Designing a minibinder against a STAS/SEC14 domain-containing protein from Shewanella

Target sequence: MLMLLNEFSDNIVAVRLTNTVDSEDITSLLAEVQQRLQRYASVRIWYEFDKDFTSMTLGSLWEEATLSLFHLTDISRVVIISASEHSTGVANALAIMMPCQVEVFNAEQKTQARQWLVSDDKD

Starting minibinder sequence: SEAAMIAADQAFIVKYADTVVDLLGPDADDRLAAQVEYYAGYDSPLMRRWKRNMRFLVRLIRERKAQ

The predicted pose of the binder on its target:
Amino acid sequence: MLMLLNEFSDNIVAVRLTNTVDSEDITSLLAEVQQRLQRYASVRIWYEFDKDFTSMTLGSLWEEATLSLFHLTDISRVVIISASEHSTGVANALAIMMPCQVEVFNAEQKTQARQWLVSDDKD
Amino acid sequence: SEAAMIAADQAFIVKYADTVVDLLGPDADDRLAAQVEYYAGYDSPLMRRWKRNMRFLVRLIRERKAQ
Repeated sequence: MLMLLNEFSDNIVAVRLTNTVDSEDITSLLAEVQQRLQRYASVRIWYEFDKDFTSMTLGSLWEEATLSLFHLTDISRVVIISASEHSTGVANALAIMMPCQVEVFNAEQKTQARQWLVSDDKD
Repeated sequence: SEAAMIAADQAFIVKYADTVVDLLGPDADDRLAAQVEYYAGYDSPLMRRWKRNMRFLVRLIRERKAQ
């Protein structure tokens, strides 16, 4: 299940992922990114991986998104909030596959993560 | 240095390569190689680093399959 979060400026897409994420959830995420790209040169992303989050379909849907809906260079910064050791491993694997900066935080570090995501600092 | 960055990138990839295969499935190497080919015409420092890392990852996955 994917829930859109509404706590950031318009160039940031923020979602919380719980349990199983299916193709409809990923399609909704990609539509939100594409909508922002109509007005912004790049988009930043906030992912919350909940404790019960499973990653079974993310890799295949990541591939589809980067080949058909937008370019990897359209994403300029990613935060992943990880609630478990398993989801931290998934987060780091996703980070390898992205050219932009990806930072992984735990649930106790959300304030730091928000500050990093919204900052004007490029590095 | 550039050499230090390459070594750090490769160490990180070695650590998480099995998790990448878990995410993408048994054809992960072919899927990643297709991504590199899709971006073959993209020429920036960021994309050159990314393509180098993906090629290393593809080679690593294929070497592990051959064992």

All structures and binding outcomes described here are predicted by computation, and none has been measured in a laboratory.

The first design makes two replacements in the binder, Lys15Glu in helix 1 and Val58Ile in helix 3. Neither original residue has a steady contact with the target. The design comes out ahead of the starting sequence in the prediction and becomes the running best, so both replacements are carried forward. The new residues make no steady contact either, but binder Leu23 shifts from target Val90 toward the loop residues Met56 and Leu58, forming a backbone hydrogen bond with the latter. Any benefit is probably indirect and cannot be assigned to either replacement.

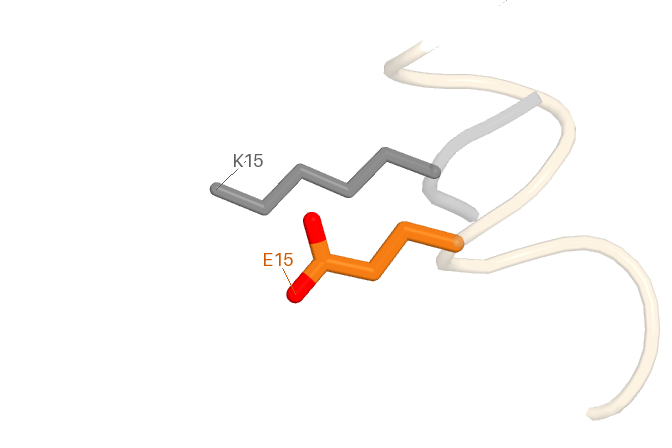
Lys15Glu, with no target residue near enough to draw; close-ups show the old side chain in gray, the new one in orange and target residues in blue. Dashes in these pictures mark polar contacts in a single prediction; the discussion ignores those that don't recur across predictions.

Next comes Ile13Trp in binder helix 1, where the isoleucine rests against target Ile96. The calculation strongly disfavors it. Tryptophan reaches both Ile96 and Met97, yet contacts disappear elsewhere, including the hydrogen bond from binder Gln35 to target Trp62. The large ring may disturb how the whole binder sits.

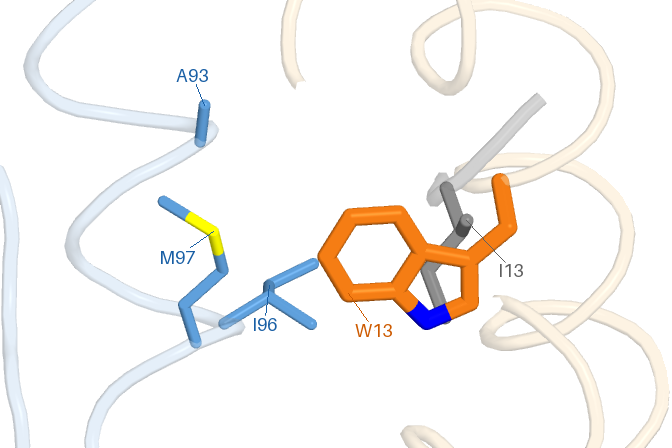
Ile13Trp with target Ala93, Ile96 and Met97.

Another design pairs Leu24Val in helix 1 with Trp50Glu in helix 3. Binder Leu24 touches target Leu58, Trp62 and Met97, while binder Trp50 lies against target Leu72, Met98 and Pro99 and hydrogen-bonds to the backbone of Met97. This design falls far behind the running best in the prediction, and no reliable bound arrangement emerges. Putting a charge among nonpolar groups is probably costly, though the shorter side chain at position 24 may also contribute.

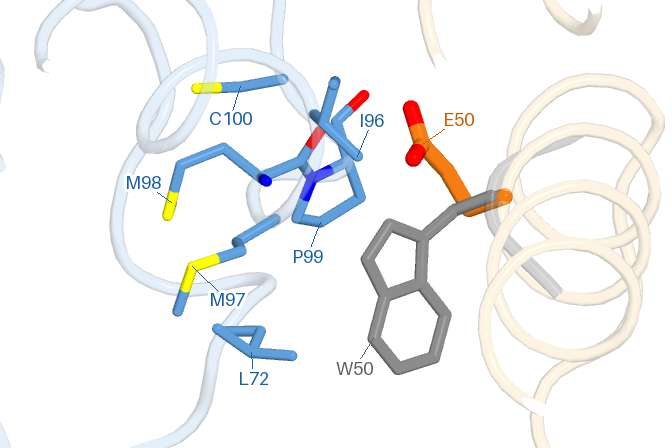
Trp50Glu, overlaid on the earlier design's pose, with target Leu72 and Ile96 through Cys100.

Tyr39Leu changes binder helix 2. The tyrosine contacts target His71 and Leu72 and hydrogen-bonds to the backbone of Thr66 and Leu72. The replacement is disfavored by the calculation. Leucine touches target Pro99 instead, and its hydrocarbon side chain cannot form those hydrogen bonds. Nonpolar bulk alone seems insufficient where the target offers polar backbone groups.

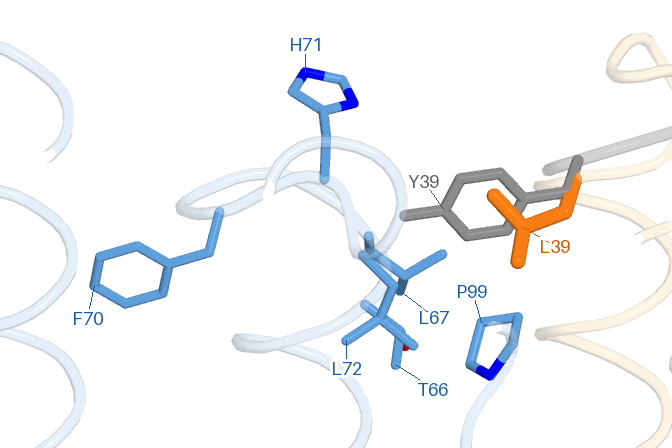
Tyr39Leu with target Thr66, Phe70, His71, Leu72 and Pro99.

Tyr39Ile replaces the same binder tyrosine, with its contacts to target Thr66, His71 and Leu72, by a side chain that branches close to the backbone. It comes out behind in the prediction. Isoleucine only grazes Thr66 and, like leucine, apparently lacks both the reach and the polar tip this site calls for.

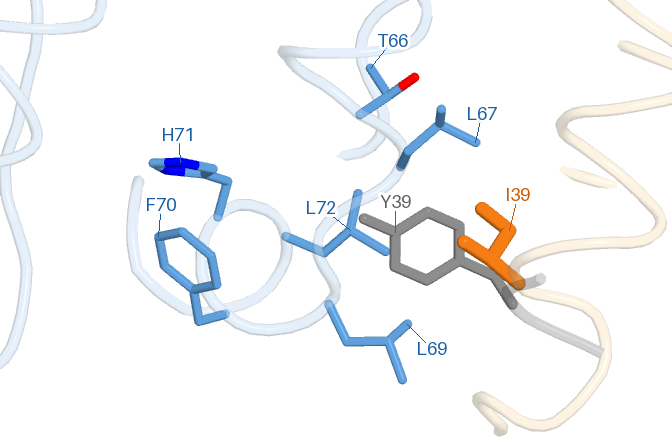
Tyr39Ile with target Thr66, Leu67, Phe70, His71 and Leu72.

The following design combines Leu24Phe and Tyr39Trp. It enlarges the binder leucine that meets target Leu58, Trp62 and Met97, along with the tyrosine beside target His71 and Leu72. The pair is heavily disfavored by the calculation. Both new rings keep those neighbors, but the hydrogen bonds at position 39 are gone, as is the backbone bond between binder Leu23 and target Gly59. Crowding and lost polar contacts are plausible causes, and the two replacements cannot be judged separately.

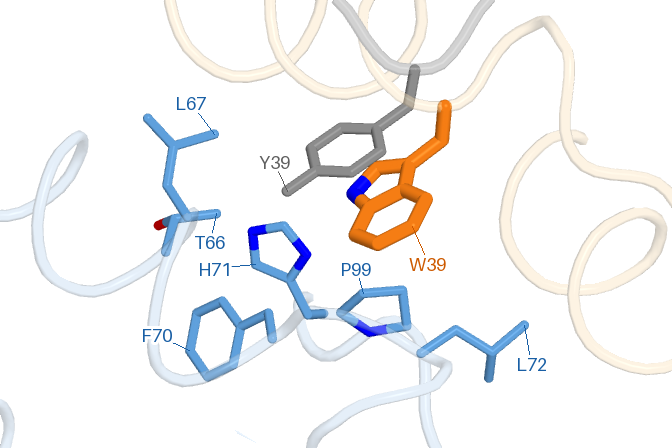
Tyr39Trp with target Thr66, Phe70, His71, Leu72 and Pro99.

Leu24Gln is now tried with Met47Ile. Binder Leu24 sits among target Leu58, Trp62 and Met97, and binder Met47, in helix 3, touches target Thr73 and Pro99. The prediction puts this design far behind and cannot place it on the target with confidence. A polar amide may suit the greasy surroundings of position 24 poorly, and isoleucine may not fit where flexible methionine does. Either or both could be responsible.

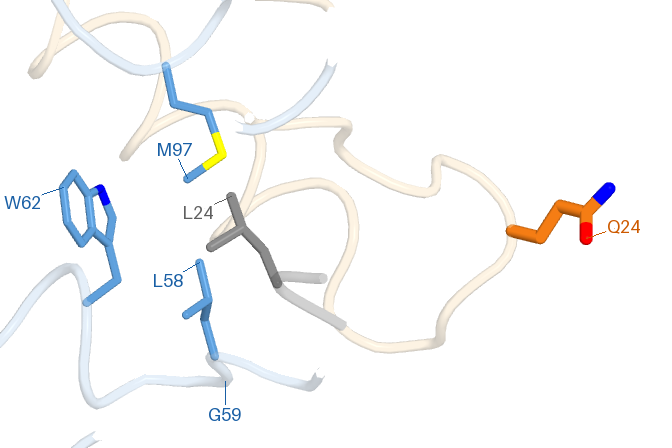
Leu24Gln, overlaid on the earlier design's pose, with target Leu58, Gly59, Trp62 and Met97.

In binder helix 2, Tyr38His replaces a ring that lies against target Leu67 and His71 and hydrogen-bonds to the latter. The calculation disfavors the change. The new histidine keeps Leu67 but loses His71, suggesting that the shorter side chain cannot span both partners.

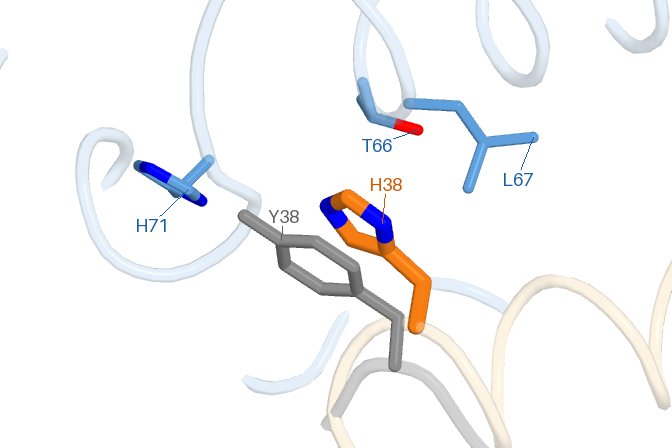
Tyr38His with target Thr66, Leu67 and His71.

The next design joins Val20Ile in helix 1 to Leu46Ser in helix 3. Binder Val20 contacts target Ala93 and Met97, whereas binder Leu46 only brushes target Pro99. The combination comes out behind in the prediction. Isoleucine adds a contact with target Ile96 and serine still brushes Pro99, but binder Leu23 loses its packing against target Leu58 and Ala93. Serine supports helices less well than leucine, which could matter, though this design cannot distinguish the two effects.

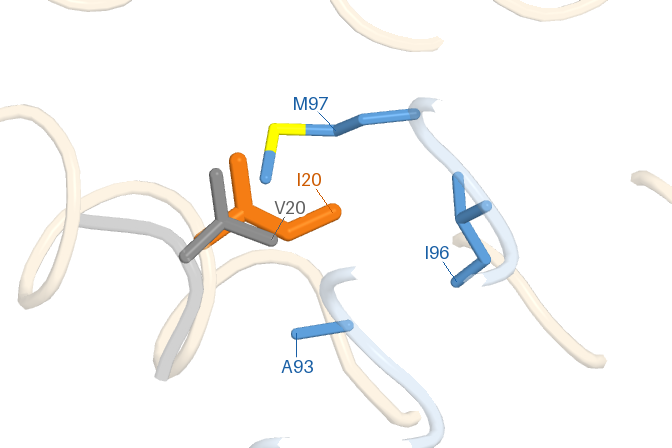
Val20Ile with target Ala93, Ile96 and Met97.

Arg31His alters binder helix 2, where the arginine lies along target Gly59, Ser60 and Glu63. This design is favored by the calculation and becomes the running best, carrying His31 forward with Glu15 and Ile58. Histidine stays against Ser60 and Glu63 and forms a hydrogen bond to Glu63, which binder Ala34 now also touches. A compact ring may present its hydrogen-bond donor at the right distance, with less flexibility to give up than arginine.

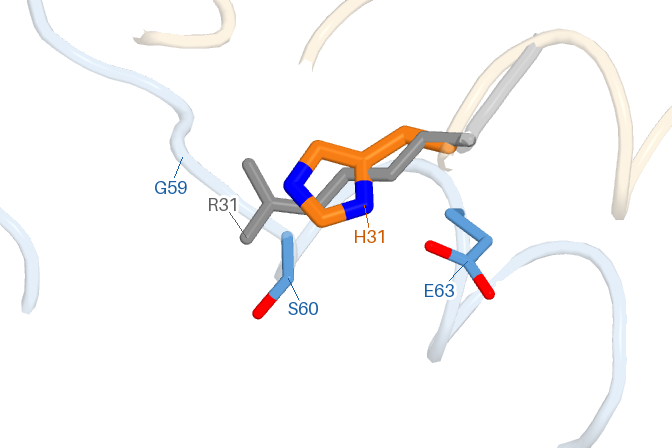
Arg31His with target Gly59, Ser60 and Glu63.

Leu23Gly removes a side chain from binder helix 1. The leucine nestles against target Met56, Leu58 and Leu94, while its backbone hydrogen-bonds to those of Leu58 and Gly59. The result trails the running best by a wide margin in the prediction. Only the bond to Gly59 survives. The leucine probably both fills a hydrophobic site and steadies the backbone pairing, and glycine's flexibility may also weaken the helix.

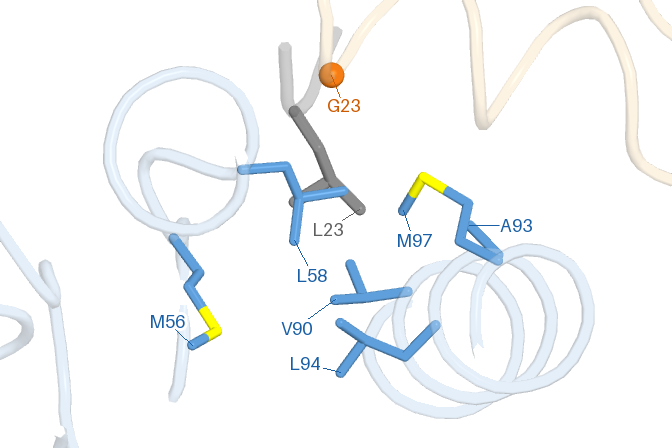
Leu23Gly with target Met56, Leu58, Val90, Ala93, Leu94 and Met97.

Earlier in the same helix, Phe12Arg replaces a binder ring that touches target Asn92 and Ile96. The prediction is essentially level, and the running best stays. Arginine keeps the Ile96 contact, presumably through its hydrocarbon stem. Binder Tyr16 loses its hydrogen bond to target Asn92 but gains contact with Ile96, so gains and losses may cancel.

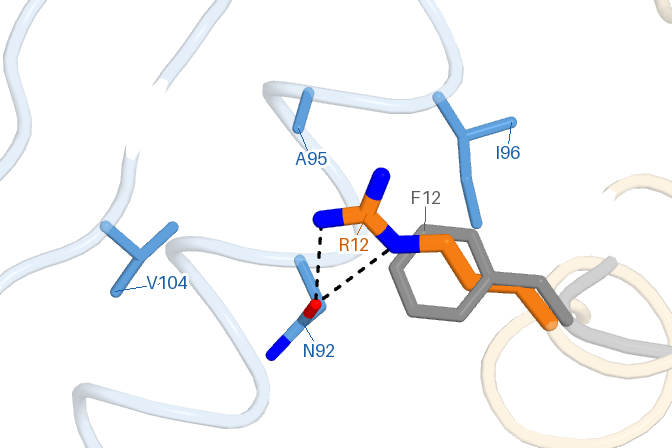
Phe12Arg with target Asn92, Ala95, Ile96 and Val104.

Val20Ile is then tried alone, enlarging the binder residue that meets target Ala93 and Met97. It comes out about even in the prediction and is not kept. Isoleucine again reaches target Ile96, so there appears to be room for another methylene group but little reward for it. This points toward Leu46Ser as the liability in the earlier pair, with the caution that the running best has since acquired His31.

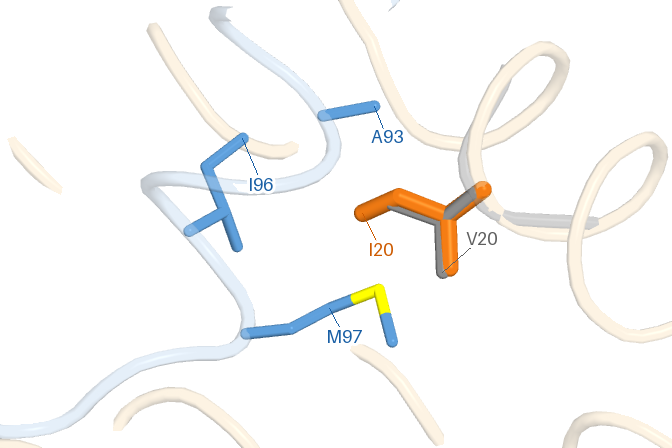
Val20Ile as a single replacement, with target Ala93, Ile96 and Met97.

Another pairing is Tyr39Phe with Leu57Thr. Binder Tyr39 hydrogen-bonds to the backbone of target Thr66 and Leu72, and binder Leu57, in helix 3, makes only glancing contact with target Ile96. The calculation disfavors the pair. Threonine remains marginal, while phenylalanine touches target Thr66, Leu72 and Pro99 without hydrogen bonding, and binder Tyr38 loses target His71. The missing hydroxyl would fit the other results at position 39, although an effect of Leu57Thr cannot be excluded.

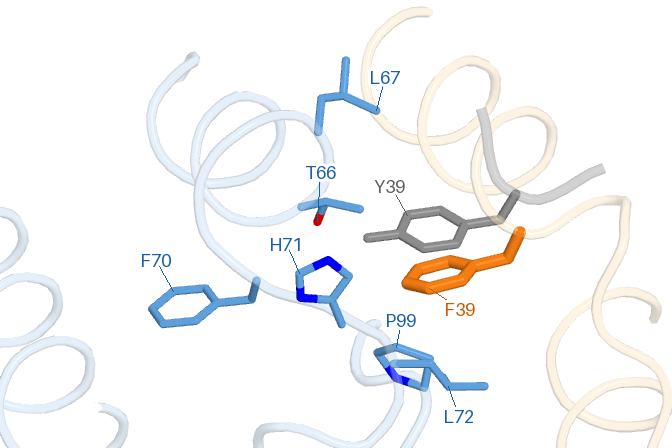
Tyr39Phe with target Thr66, Phe70, His71, Leu72 and Pro99.

Leu24Ala shortens the binder leucine that, in the current running best, contacts target Leu58 and Met97. The design comes out behind in the prediction. Alanine touches target Trp62 but neither former partner, probably leaving their nonpolar surfaces poorly covered. Together with the paired replacements at this position, it suggests a preference for leucine's particular size and shape.

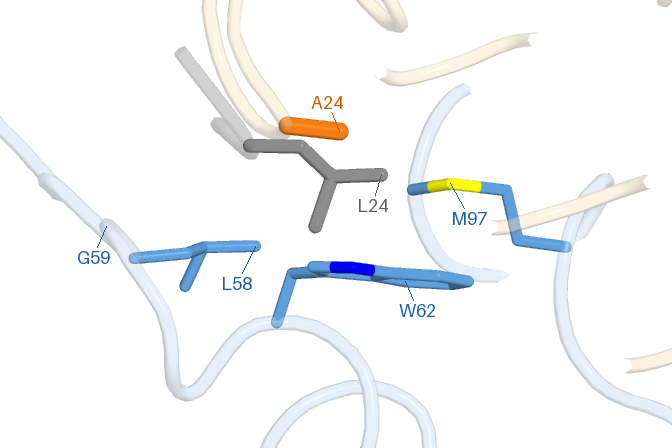
Leu24Ala with target Leu58, Gly59, Trp62 and Met97.

Tyr16Gln and Tyr39Met exchange two binder rings for flexible chains. Tyr16, in helix 1, lies over target Gly89 and Asn92 and hydrogen-bonds to Asn92, while Tyr39 makes its bonds to the target backbone at Thr66 and Leu72. The design is strongly disfavored by the calculation. Glutamine touches target Asn92 and Ile96, methionine touches Leu72, and neither keeps the hydrogen bonds. Binder Gln35 and Tyr38 also lose theirs, to target Thr66 and His71. The polar network seems to loosen broadly, but each replacement's share is unknown.

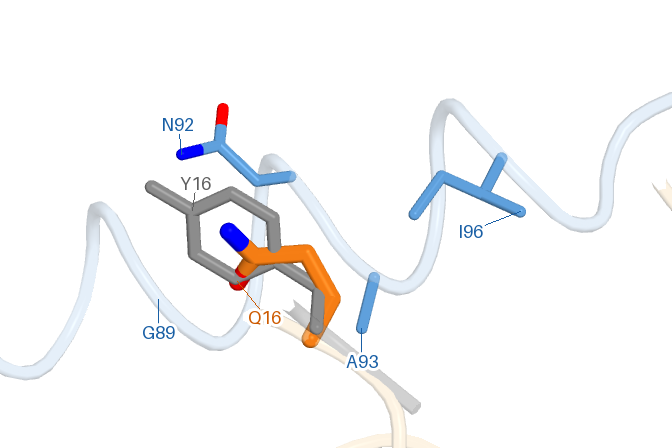
Tyr16Gln with target Gly89, Asn92, Ala93 and Ile96.

Ala34Arg lengthens a residue of binder helix 2 that touches target Glu63. The calculation finds no clear difference, so alanine stays. Arginine does form a salt bridge with Glu63, but the cost of shedding water and restraining a long side chain may offset the attraction.

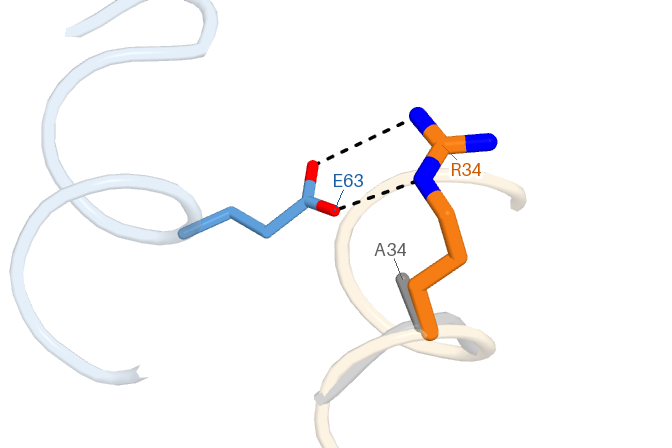
Ala34Arg with target Glu63.

The best design overall carries Lys15Glu, Arg31His and Val58Ile. It comes out far ahead of the starting minibinder in the prediction, and its interface is modelled with confidence.

Final minibinder sequence: SEAAMIAADQAFIVEYADTVVDLLGPDADDHLAAQVEYYAGYDSPLMRRWKRNMRFLIRLIRERKAQ

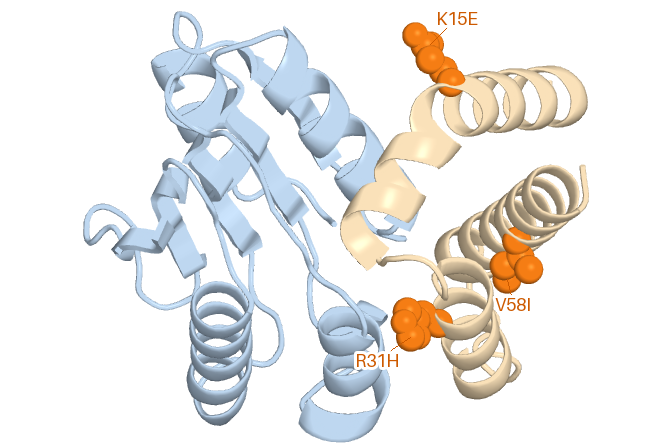
The final complex, with the target in pale blue, the binder in pale orange and side chains that differ from the start as orange spheres.

For this target, the predictions favor a closely fitted nonpolar surface supported by well-placed hydrogen bonds. In binder helix 1, they favor leucine at position 23, against target Met56, Leu58 and Leu94, and at position 24, against Leu58 and Met97. Medium-sized aliphatic side chains suit binder positions 13 and 20, facing target Ile96 and Ala93 respectively. Binder Tyr16, Met47 and Trp50 extend the interface over target Asn92, Thr73 and the stretch from Met97 to Pro99, though the case for keeping them rests only on contacts and paired replacements.

In binder helix 2, the predictions favor side chains that both pack and hydrogen-bond: histidine at 31 for target Glu63, tyrosine at 38 for His71, and tyrosine at 39 for the backbone of Thr66 and Leu72. Binder positions 12 and 34 accept arginine without a predicted gain. The calculations argue against shrinking the two leucines, putting tryptophan at 13 or giving up the tyrosine at 38 or 39, and they suggest caution with polar or charged groups at 24 and 50. An added contact or salt bridge does not by itself improve predicted binding.